The target was zebrafish WD repeat domain-containing protein 83 (wdr83): MAFPQPRPQAPQLPQHLWRTVDCQQGAVRAVRFNADGNYLLTCGSDKSLKLWSVSRGTLLKTYSGHGYEVLDADGSYDNSQLCSCSSDKTVILWDVASGQVTRKLRGHAGKVNCVQFNEEATVMLSGSIDGTVRCWDTRSRRMEPIQILDESQDGISSLKVSEHELLTGSVDGRVRRYDLRMGQLQVDYIGSPITCVCFSRDGQCTLSSSLDSTVRLLDKSTGEMLGEYSGHVNKGYKLDCCLTDKDTHVLSCSEDGHVYYWDLVEGSLTLKLPVGKAVVQSLSFHPTEPRLLTSMEGRVQVWGAEPEDAAENES

The starting binder was a 123-residue nanobody: QVQLVETGGGLVQPGGSLRLSCTASGFTFSEYWMNWVRQAPGKGLEWLSGISSGGSYTSYADSVKGRFTISRDNAKNTLYLQMNSLQPDDTAVYFCARSGWYGDSHLGYFDYWGQGTQVTVSS

In silico complex, binder last:
């Protein structure tokens, strides 16, 4: 009897449930890792933003100040500040340690769907159903935006910042990439309302999800479609998509209660992760480890690539 | 206090055209996707068409594609349905309905409905 040759090890994917967190925030509209992946943020339909320890699954702080649902949030690179956006048409800058509102920024004419710091946390960028992206100076006492981008013909659903580039997704079916230093704009036409955009980890590709239940990978510089991923259900919700920590797989939320994993290069479905029986609305992938956050209704779950050691789960 | 009021229904001969209007009040109209739905006598609700909050994206049921056109005027808080080439099978009560993100055949996404307007297609 001959032993088979060792196969190349497949990429490890987060498919083992490590932790369930009942957030008590109503529906959790968005879940986000912080920059180092040690903390997570939950955006509640009850108007609250909460900060949690990923490893312990424990609530660290609650941030109250929005007048309606919190739709998105981000943490600064140094963990000193948070930003959030809401159906109350505002963007809030928070001091993490004190829990106090540093600034409450008004000006959007509708719900603010997305928000992110730039890498240095000197600027917050927000995108609204009013079709504008607004840039806010985090260090100035000025309450007006330093820039307004109004190219979109419909609402902004998602934005991401990498270096000096801003990537936006719009209900008008277009993905836009702004070079904020050079003032240049590249437009990629998808043809269906965009729900989420992101950069690949190597910065060479863009990924978009849309309401035609399709995720697309484009070459950033040429706009050429490199991959197309389907089989999930995305018809009526702002669902998240992302790439794994090493750009090996594409992930998407789905209205059928699963997270879908596709091989980036082959385009084949690798894993259909059962999260539950309701819409999986949000996901976030760890910046450097094979670890995933999912939200479904009022519940957040943490997933890892291996079964968690029982000694690490002490109650 | 959300209100949706349809107007423009009536009697029309087969092959004719009709334009429905839906006037919205009590909410920020430009923040919501809007839809048209109909109910024929003795039948269930049928989603017909949806339009995004900014008006840039429209979708249609196969039964009306090419004949009906949805549009909106956010300055006037009004939703429209232009209906061409009407047939007797188009006879129904027509409703406008509000949704948050997307109006598809899944009628459970619609949180507010108008009272409806009757459209009758007959000789």
């Amino acid at each position: 009897m001959a032993f088979p040759q060792p196969r190349p090890q497949a990429p490890q994917l987060p498919q083992h449930l490590w932790r369930t967190v009942d957030c008590q925030q109503g529906a959790v509209r968005a879940v986000r890792f912080n920059a180092d992946g040690n903390y997570l943020l939950t955006c509640g339909s009850d108007k609250s933003l909460k900060l949690w320890s990923v490893s312990r699954g424990t609530l660290l702080k609650t941030y109250s100040g929005h007048g309606y649902e919190v739709l998105d949030a981000d943490g600064s690179y140094d963990n000193s500040q948070l930003c959030s956006c809401s159906s109350d048409k505002t963007v809030i800058l928070w001091d993490v340690a004190s829990g106090q509102v540093t600034r409450k920024l008004r000006g959007h004419a509708g719900k603010v769907n997305c928000v992110q710091f730039n890498e240095e946390a000197t600027v917050m960028l927000s995108g609204s159903i009013d079709g504008t992206v607004r840039c806010w100076d985090t260090r100035s006492r000025r309450m007006e935006p330093i820039q307004i981008l109004d190219e979109s013909q419909d609402g902004i659903s998602s934005l991401k910042v990498s270096e000096h580039e801003l990537l936006t997704g719009s209900v008008d079916g277009r993905v836009r990439r702004y070079d904020l230093r050079m003032g240049q704009l590249q437009v990629d036409y998808i043809g269906s309302p965009i729900t989420c955009v992101c950069f690949s980890r190597d910065g060479q590709c863009t990924l978009s999800s849309s309401l035609d239940s399709t995720v697309r990978l484009l070459d950033k510089s040429t706009g050429e479609m490199l991959g197309e991923y389907s089989g999930h259900v995305n018809k009526g919700y702002k669902l998240d998509c992302c790439l794994t920590d090493k750009d090996t797989h594409v992930l998407s939320c789905s209205e059928d209660g699963h997270v879908y994993y596709w091989d980036l290069v082959e385009g084949s479905l690798t894993l259909k992760l059962p999260v539950g029986k309701a819409v999986v609305q949000s996901l976030s992938f760890h910046p450097t480890e094979p670890r995933l956050l999912t939200s479904m209704e009022g519940r957040v779950q943490v997933w890892g690539a291996e079964p968690e050691d029982a000694a690490e789960n002490e109650s | 206090q959300v209100q949706l009021v349809e107007t423009g229904g009536g009697l029309v001969q087969p092959g004719g055209s009709l334009r429905l209007s839906c006037t919205a009040s009590g909410f920020t109209f430009s923040e919501y996707w809007m839809n048209w739905v109909r109910q024929a006598p003795g039948k269930g609700l049928e989603w017909l068409s949806g339009i995004s909050s900014g008006g840039s994206y429209t979708s249609y049921a196969d039964s009306v594609k090419g004949r009906f056109t949805i549009s909106r005027d956010n300055a006037k808080n009004t939703l429209y349905l232009q209906m061409n080439s009407l047939q007797p099978d188009d006879t129904a009560v027509y409703f406008c309905a509000r949704s948050g993100w997307y109006g598809d055949s899944h009628l459970g996404y619609f949180d507010y409905w108008g009272q409806g307007t009757q459209v009758t297609v007959s000789s």

The site lay mostly on target loops. The binder's CDR2 hydrogen-bonded to target Asp154, while binder Trp33, Tyr57 and Trp101 covered a hydrophobic patch formed by target Val171, Pro193 and Leu211. Binder Glu31 made a salt bridge with target Lys89, and CDR3 lay against target Gly236, Tyr237 and Lys238.

Numbering is sequential along each chain and follows no antibody scheme. All structures and binding outcomes were computed rather than measured. Each candidate was built on, and compared with, the incumbent, the best design up to that point.

## Candidate 1: positions 54 and 57

The binder carrying p.Gly54Asn and p.Tyr57Leu was predicted to bind far less well than the starting design. Its Gly54 backbone had hydrogen-bonded to target Asp154, and its Tyr57 had rested on target Pro193. The variant could not be placed reliably, so the cause remained uncertain: losing either the flexible glycine or the aromatic ring might have unsettled CDR2.

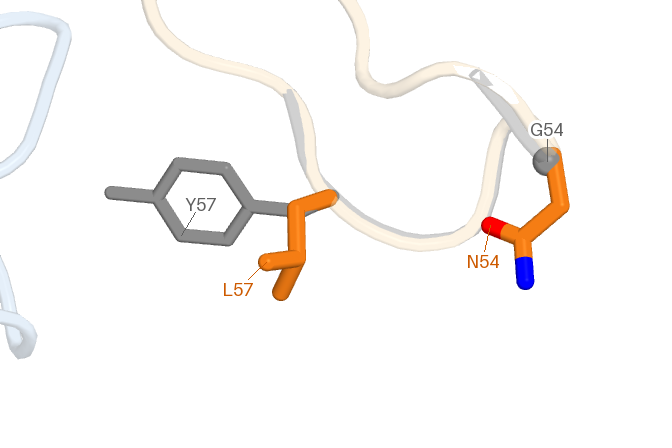
The p.Tyr57Leu and p.Gly54Asn sites, with the old binder overlaid on the new pose, old side chains gray and new ones orange; target residues, blue in close-ups, were too distant to draw. Throughout, dashed lines are the polar contacts of just the one model drawn; only those that persist from model to model count as bonds in the text.

## Candidate 2: positions 33 and 101

Predicted binding by the p.Trp33Tyr, p.Trp101His variant trailed the incumbent's by a wide margin. Both tryptophans had leaned on target Val171 and Leu211. Smaller, more polar rings may have covered that patch poorly, but no dependable pose emerged, and neither substitution could be blamed alone.

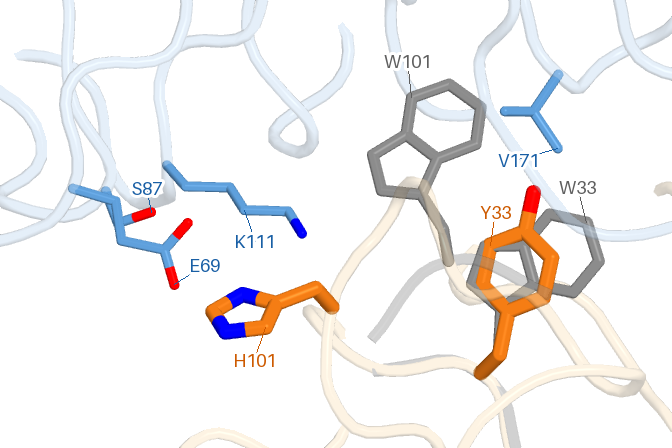
The p.Trp101His and p.Trp33Tyr sites, with the old binder overlaid on the new pose, beside target Glu69, Ser87, Lys111 and Val171.

## Candidate 3: positions 31, 100 and 101

With p.Glu31Thr, p.Gly100Glu and p.Trp101Ile, modelled affinity improved greatly. Binder residue 31 gave up its salt bridge to target Lys89 and, as a compact threonine, settled against target Ala109, Gly110, Ile129 and Asp130. Binder Glu100, replacing an unengaged glycine, only grazed target Lys111, as did Ile101, which kept none of the tryptophan's packing.

The pose also shifted: binder Trp33 left target Pro193 and Leu211, and binder Tyr102 reached target Lys238. The gain may have reflected this reseating as a whole. All three substitutions were carried forward.

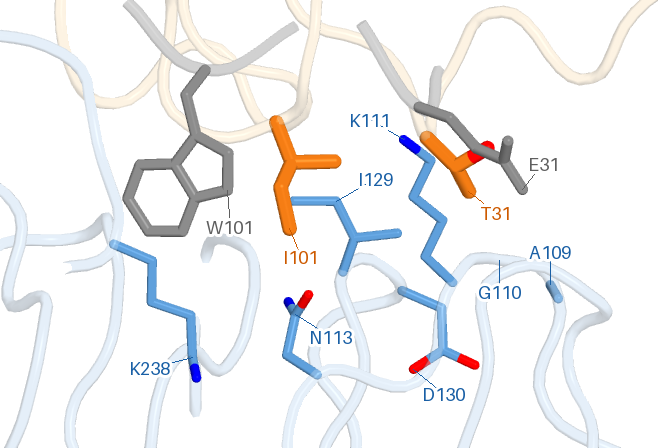
The p.Trp101Ile and p.Glu31Thr sites, with target Ala109, Gly110, Lys111, Ile129, Asp130 and Lys238.

## Candidate 4: positions 33 and 101

Combining p.Trp33Ala and p.Ile101Trp was probably neutral for predicted binding, and the incumbent stayed. The alanine lost Trp33's contact with target Val171. Where binder Ile101 had merely brushed target Lys111, the restored tryptophan lay against target Lys238 and hydrogen-bonded to the Gly236 backbone. Loss and gain may have cancelled, or neither mattered much.

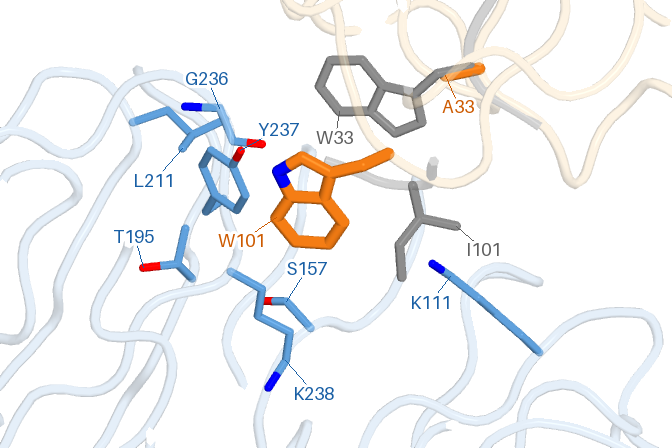
The p.Ile101Trp and p.Trp33Ala sites, with target Lys111, Leu211, Gly236 and Lys238.

## Candidate 5: positions 105 and 109

The binder carrying p.Ser105Leu and p.Tyr109Ser roughly matched the incumbent in computed binding and was not kept. Binder position 105 made no lasting contact with either side chain, and Ser109 lost only the tyrosine's glancing touches on target Arg29 and Tyr237. Both positions appeared peripheral.

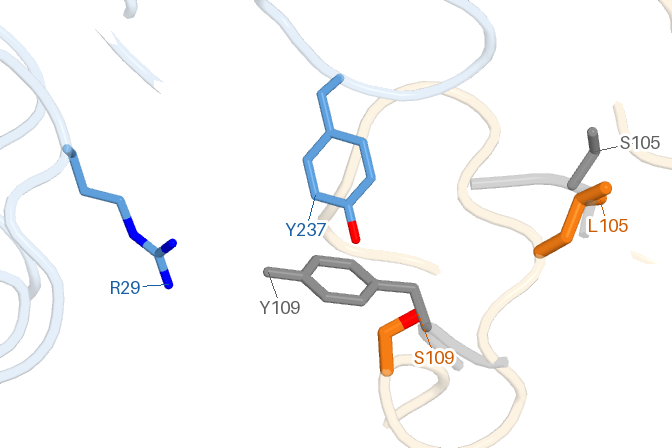
The p.Tyr109Ser and p.Ser105Leu sites, with target Arg29 and Tyr237.

## Candidate 6: positions 100, 102 and 104

Predicted binding by the p.Glu100Pro, p.Tyr102Glu, p.Asp104Glu variant fell behind the incumbent's. Binder Tyr102 had covered target Ser157, Val171 and Lys238; its replacement lay against target Ile129 and Val171 and hydrogen-bonded to Asn113. Binder Pro100 lost a faint contact with target Lys111, while binder residue 104 went from brushing target Gly236 to a backbone hydrogen bond with it.

The new bonds did not make up for the rest. Losing the aromatic cover or stiffening the loop with proline could have been responsible.

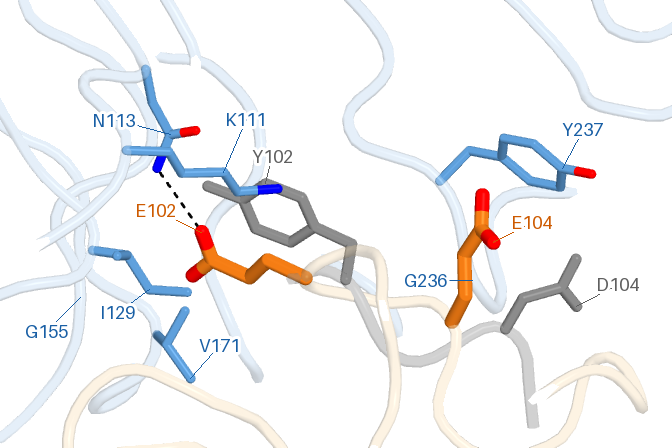
The p.Tyr102Glu and p.Asp104Glu sites, with target Asn113, Ile129, Val171 and Gly236.

## Candidate 7: positions 103 and 104

With p.Gly103Trp and p.Asp104Glu, modelled affinity held steady, leaving the incumbent in place. Both original residues had only skimmed the target around Gly236. The tryptophan spread across target Ser157, Val171, Leu211, Tyr237 and Lys238, and the glutamate hydrogen-bonded to that same tyrosine. However, binder Trp33 lost target Val171 and binder Tyr102 lost target Lys238, suggesting that the new ring partly took over its neighbours' work.

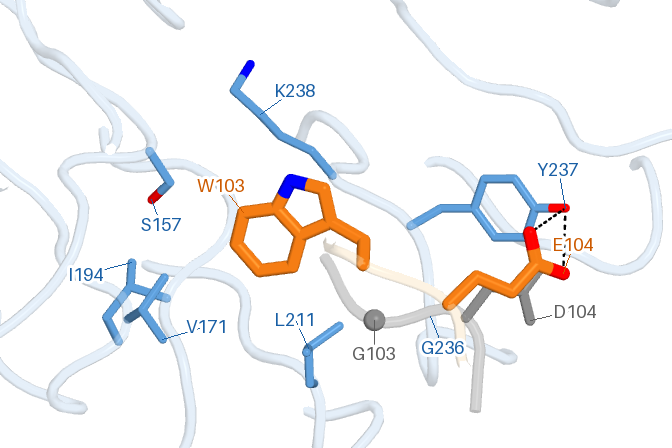
The p.Gly103Trp and p.Asp104Glu sites, with target Ser157, Val171, Leu211, Tyr237 and Lys238.

## Candidate 8: positions 56, 104 and 105

Together, p.Ser56Thr, p.Asp104Glu and p.Ser105Met gave a binder predicted to be better, which became the incumbent. Binder Thr56 preserved the serine's hydrogen bonds to target Asp154 and its contact with Asp172, and also reached target Gln153, plausibly through the added methyl group. Binder residue 104 traded a slight touch on target Gly236 for one on Lys235, and binder residue 105 stayed unengaged. The threonine offered the clearest explanation, though it was never tested alone.

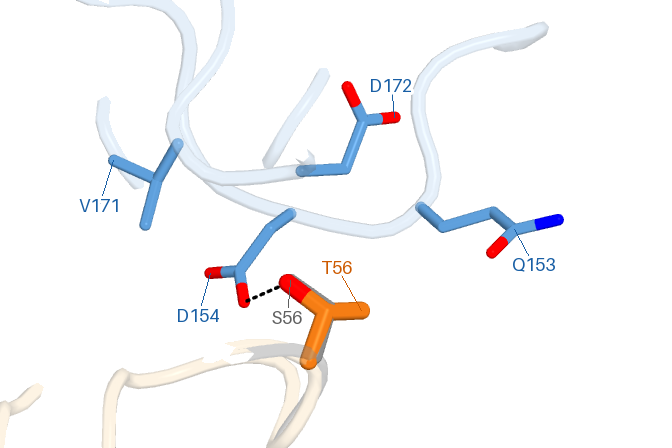
The p.Ser56Thr site, with target Gln153, Asp154, Val171 and Asp172.

## Candidate 9: position 52

The binder carrying p.Ser52Lys alone badly underperformed the incumbent in predicted binding. The serine had hydrogen-bonded to target Asp154; with lysine, no trustworthy pose was found. A positive charge might seem a natural partner for aspartate, but the long side chain probably could not fit where a small hydroxyl had.

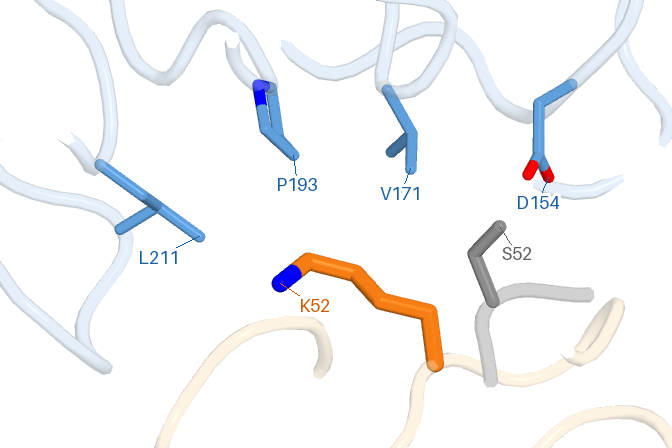
The p.Ser52Lys site, with target Asp154, Val171, Pro193 and Leu211.

## Candidate 10: positions 102 and 103

Computed binding by the p.Tyr102Glu, p.Gly103Trp variant surpassed the incumbent's, and both substitutions were kept. Binder residue 102 left target Val171 and Lys238 to lie against Ile129 and form a salt bridge with Lys111. Binder Trp103, replacing a glycine that scarcely met the target, covered the vacated surface along with target Ser157, Thr195, Leu211 and Tyr237.

Each substitution had appeared without the other, in candidates 6 and 7, with no gain. They seemed complementary, the tryptophan supplying aromatic cover while the glutamate made room and paired with a charge, although the accompanying substitutions differed too.

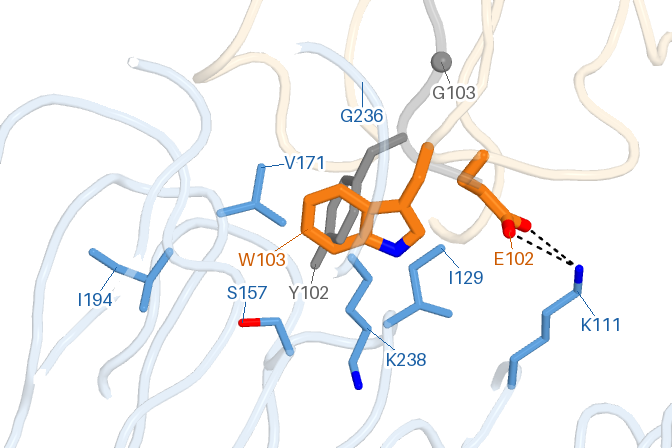
The p.Gly103Trp and p.Tyr102Glu sites, with target Lys111, Ile129, Ser157, Val171 and Lys238.

## Candidate 11: positions 101 and 106

With p.Ile101Asp and p.His106Phe, expected affinity was essentially unchanged, and neither was retained. The isoleucine had by now no persistent contact, and the aspartate only brushed target Arg29 and Lys111. The phenylalanine lost the histidine's faint touch on target Gly236. Little seemed at stake at either position.

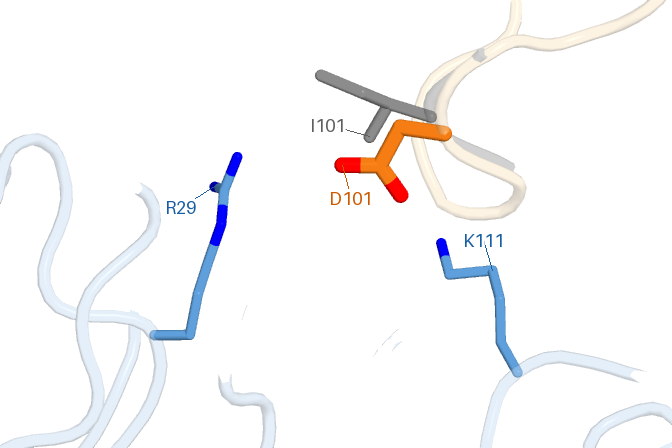
The p.Ile101Asp site, with target Arg29 and Lys111.

## Candidate 12: position 101

On its own, p.Ile101Asp was probably a neutral change for modelled binding, so the incumbent stood. Unlike the unengaged isoleucine, the aspartate formed a salt bridge with target Arg29, but it also sat near target Glu69. Repulsion from that like charge, or the cost of shedding water, may have offset the attraction.

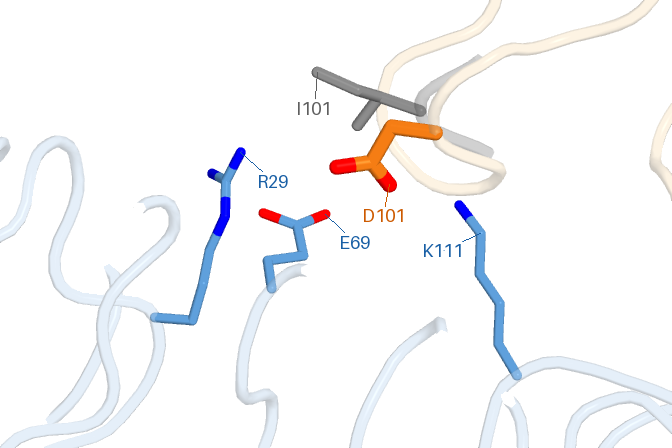
The p.Ile101Asp site, with target Arg29, Glu69 and Lys111.

## Candidate 13: position 30

The binder carrying p.Ser30Arg was predicted to bind about as well as the incumbent and did not replace it. The serine had made no stable contact, and the arginine only just reached target Ala109 and Asp130. It formed no salt bridge, so mere proximity to an acid apparently added little.

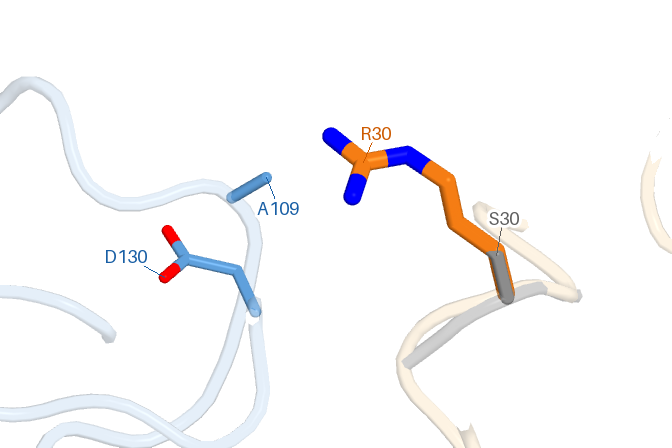
The p.Ser30Arg site, with target Ala109 and Asp130.

## Candidate 14: positions 31, 56 and 106

Predicted binding by the p.Thr31Trp, p.Thr56Lys, p.His106Asn variant fell far short of the incumbent's. Binder Lys56 kept the backbone hydrogen bond to target Asp154 but lost the threonine's side-chain bond and packing there. Binder Trp31 lost target Gly110 while gaining a hydrogen bond to the Asp130 backbone, and binder Asn106 gave up a slight touch on target Gly236.

Elsewhere, binder Glu102 lost its salt bridge, and binder Trp103 and Glu104 came off target Tyr237. The missing hydroxyl at 56 or the bulk at 31 may have disturbed the wider interface.

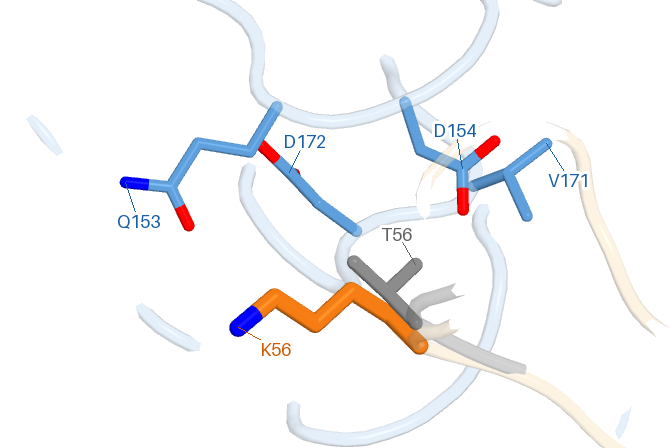
The p.Thr56Lys site, with target Gln153, Asp154, Val171 and Asp172.

## The resulting design

Candidate 10 was the best overall, with a confidently modelled interface and far better predicted binding than the start: QVQLVETGGGLVQPGGSLRLSCTASGFTFSTYWMNWVRQAPGKGLEWLSGISSGGTYTSYADSVKGRFTISRDNAKNTLYLQMNSLQPDDTAVYFCARSEIEWEMHLGYFDYWGQGTQVTVSS

It carried p.Glu31Thr, p.Ser56Thr, p.Gly100Glu, p.Trp101Ile, p.Tyr102Glu, p.Gly103Trp, p.Asp104Glu and p.Ser105Met.

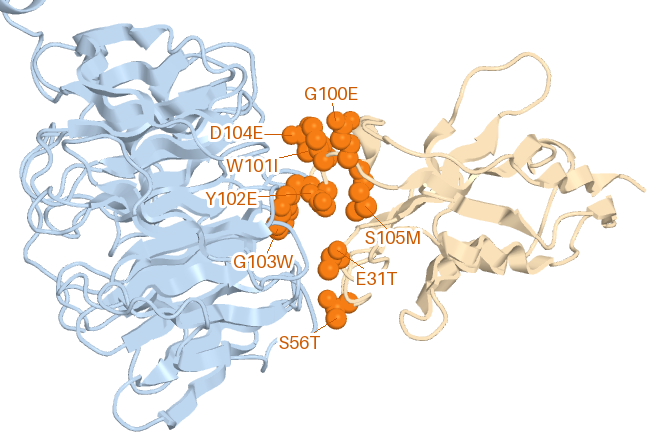
The whole final complex, with the target pale blue, the binder pale orange and side chains that differ from the start as orange spheres.

The predictions favored a binder that held target Asp154 with small CDR2 residues: serines at 52 and 53, glycines at 54 and 55, and threonine at 56. They favored aromatic cover over target Val171, Pro193 and Leu211, supplied by binder Trp103, Trp33 and Tyr57. An acid at binder position 102, facing target Lys111, was favored when tryptophan sat beside it, and a compact threonine at 31 appeared to suit the target loops around Ala109 and Asp130.

In the later designs, binder positions 30, 101, 105 and 109 tolerated change without predicted benefit. The predictions argued against lysine at 52 and, less specifically, against combinations that put larger residues at 31, 54 or 56, or that shrank the aromatic cover on the hydrophobic patch without a compensating fit elsewhere.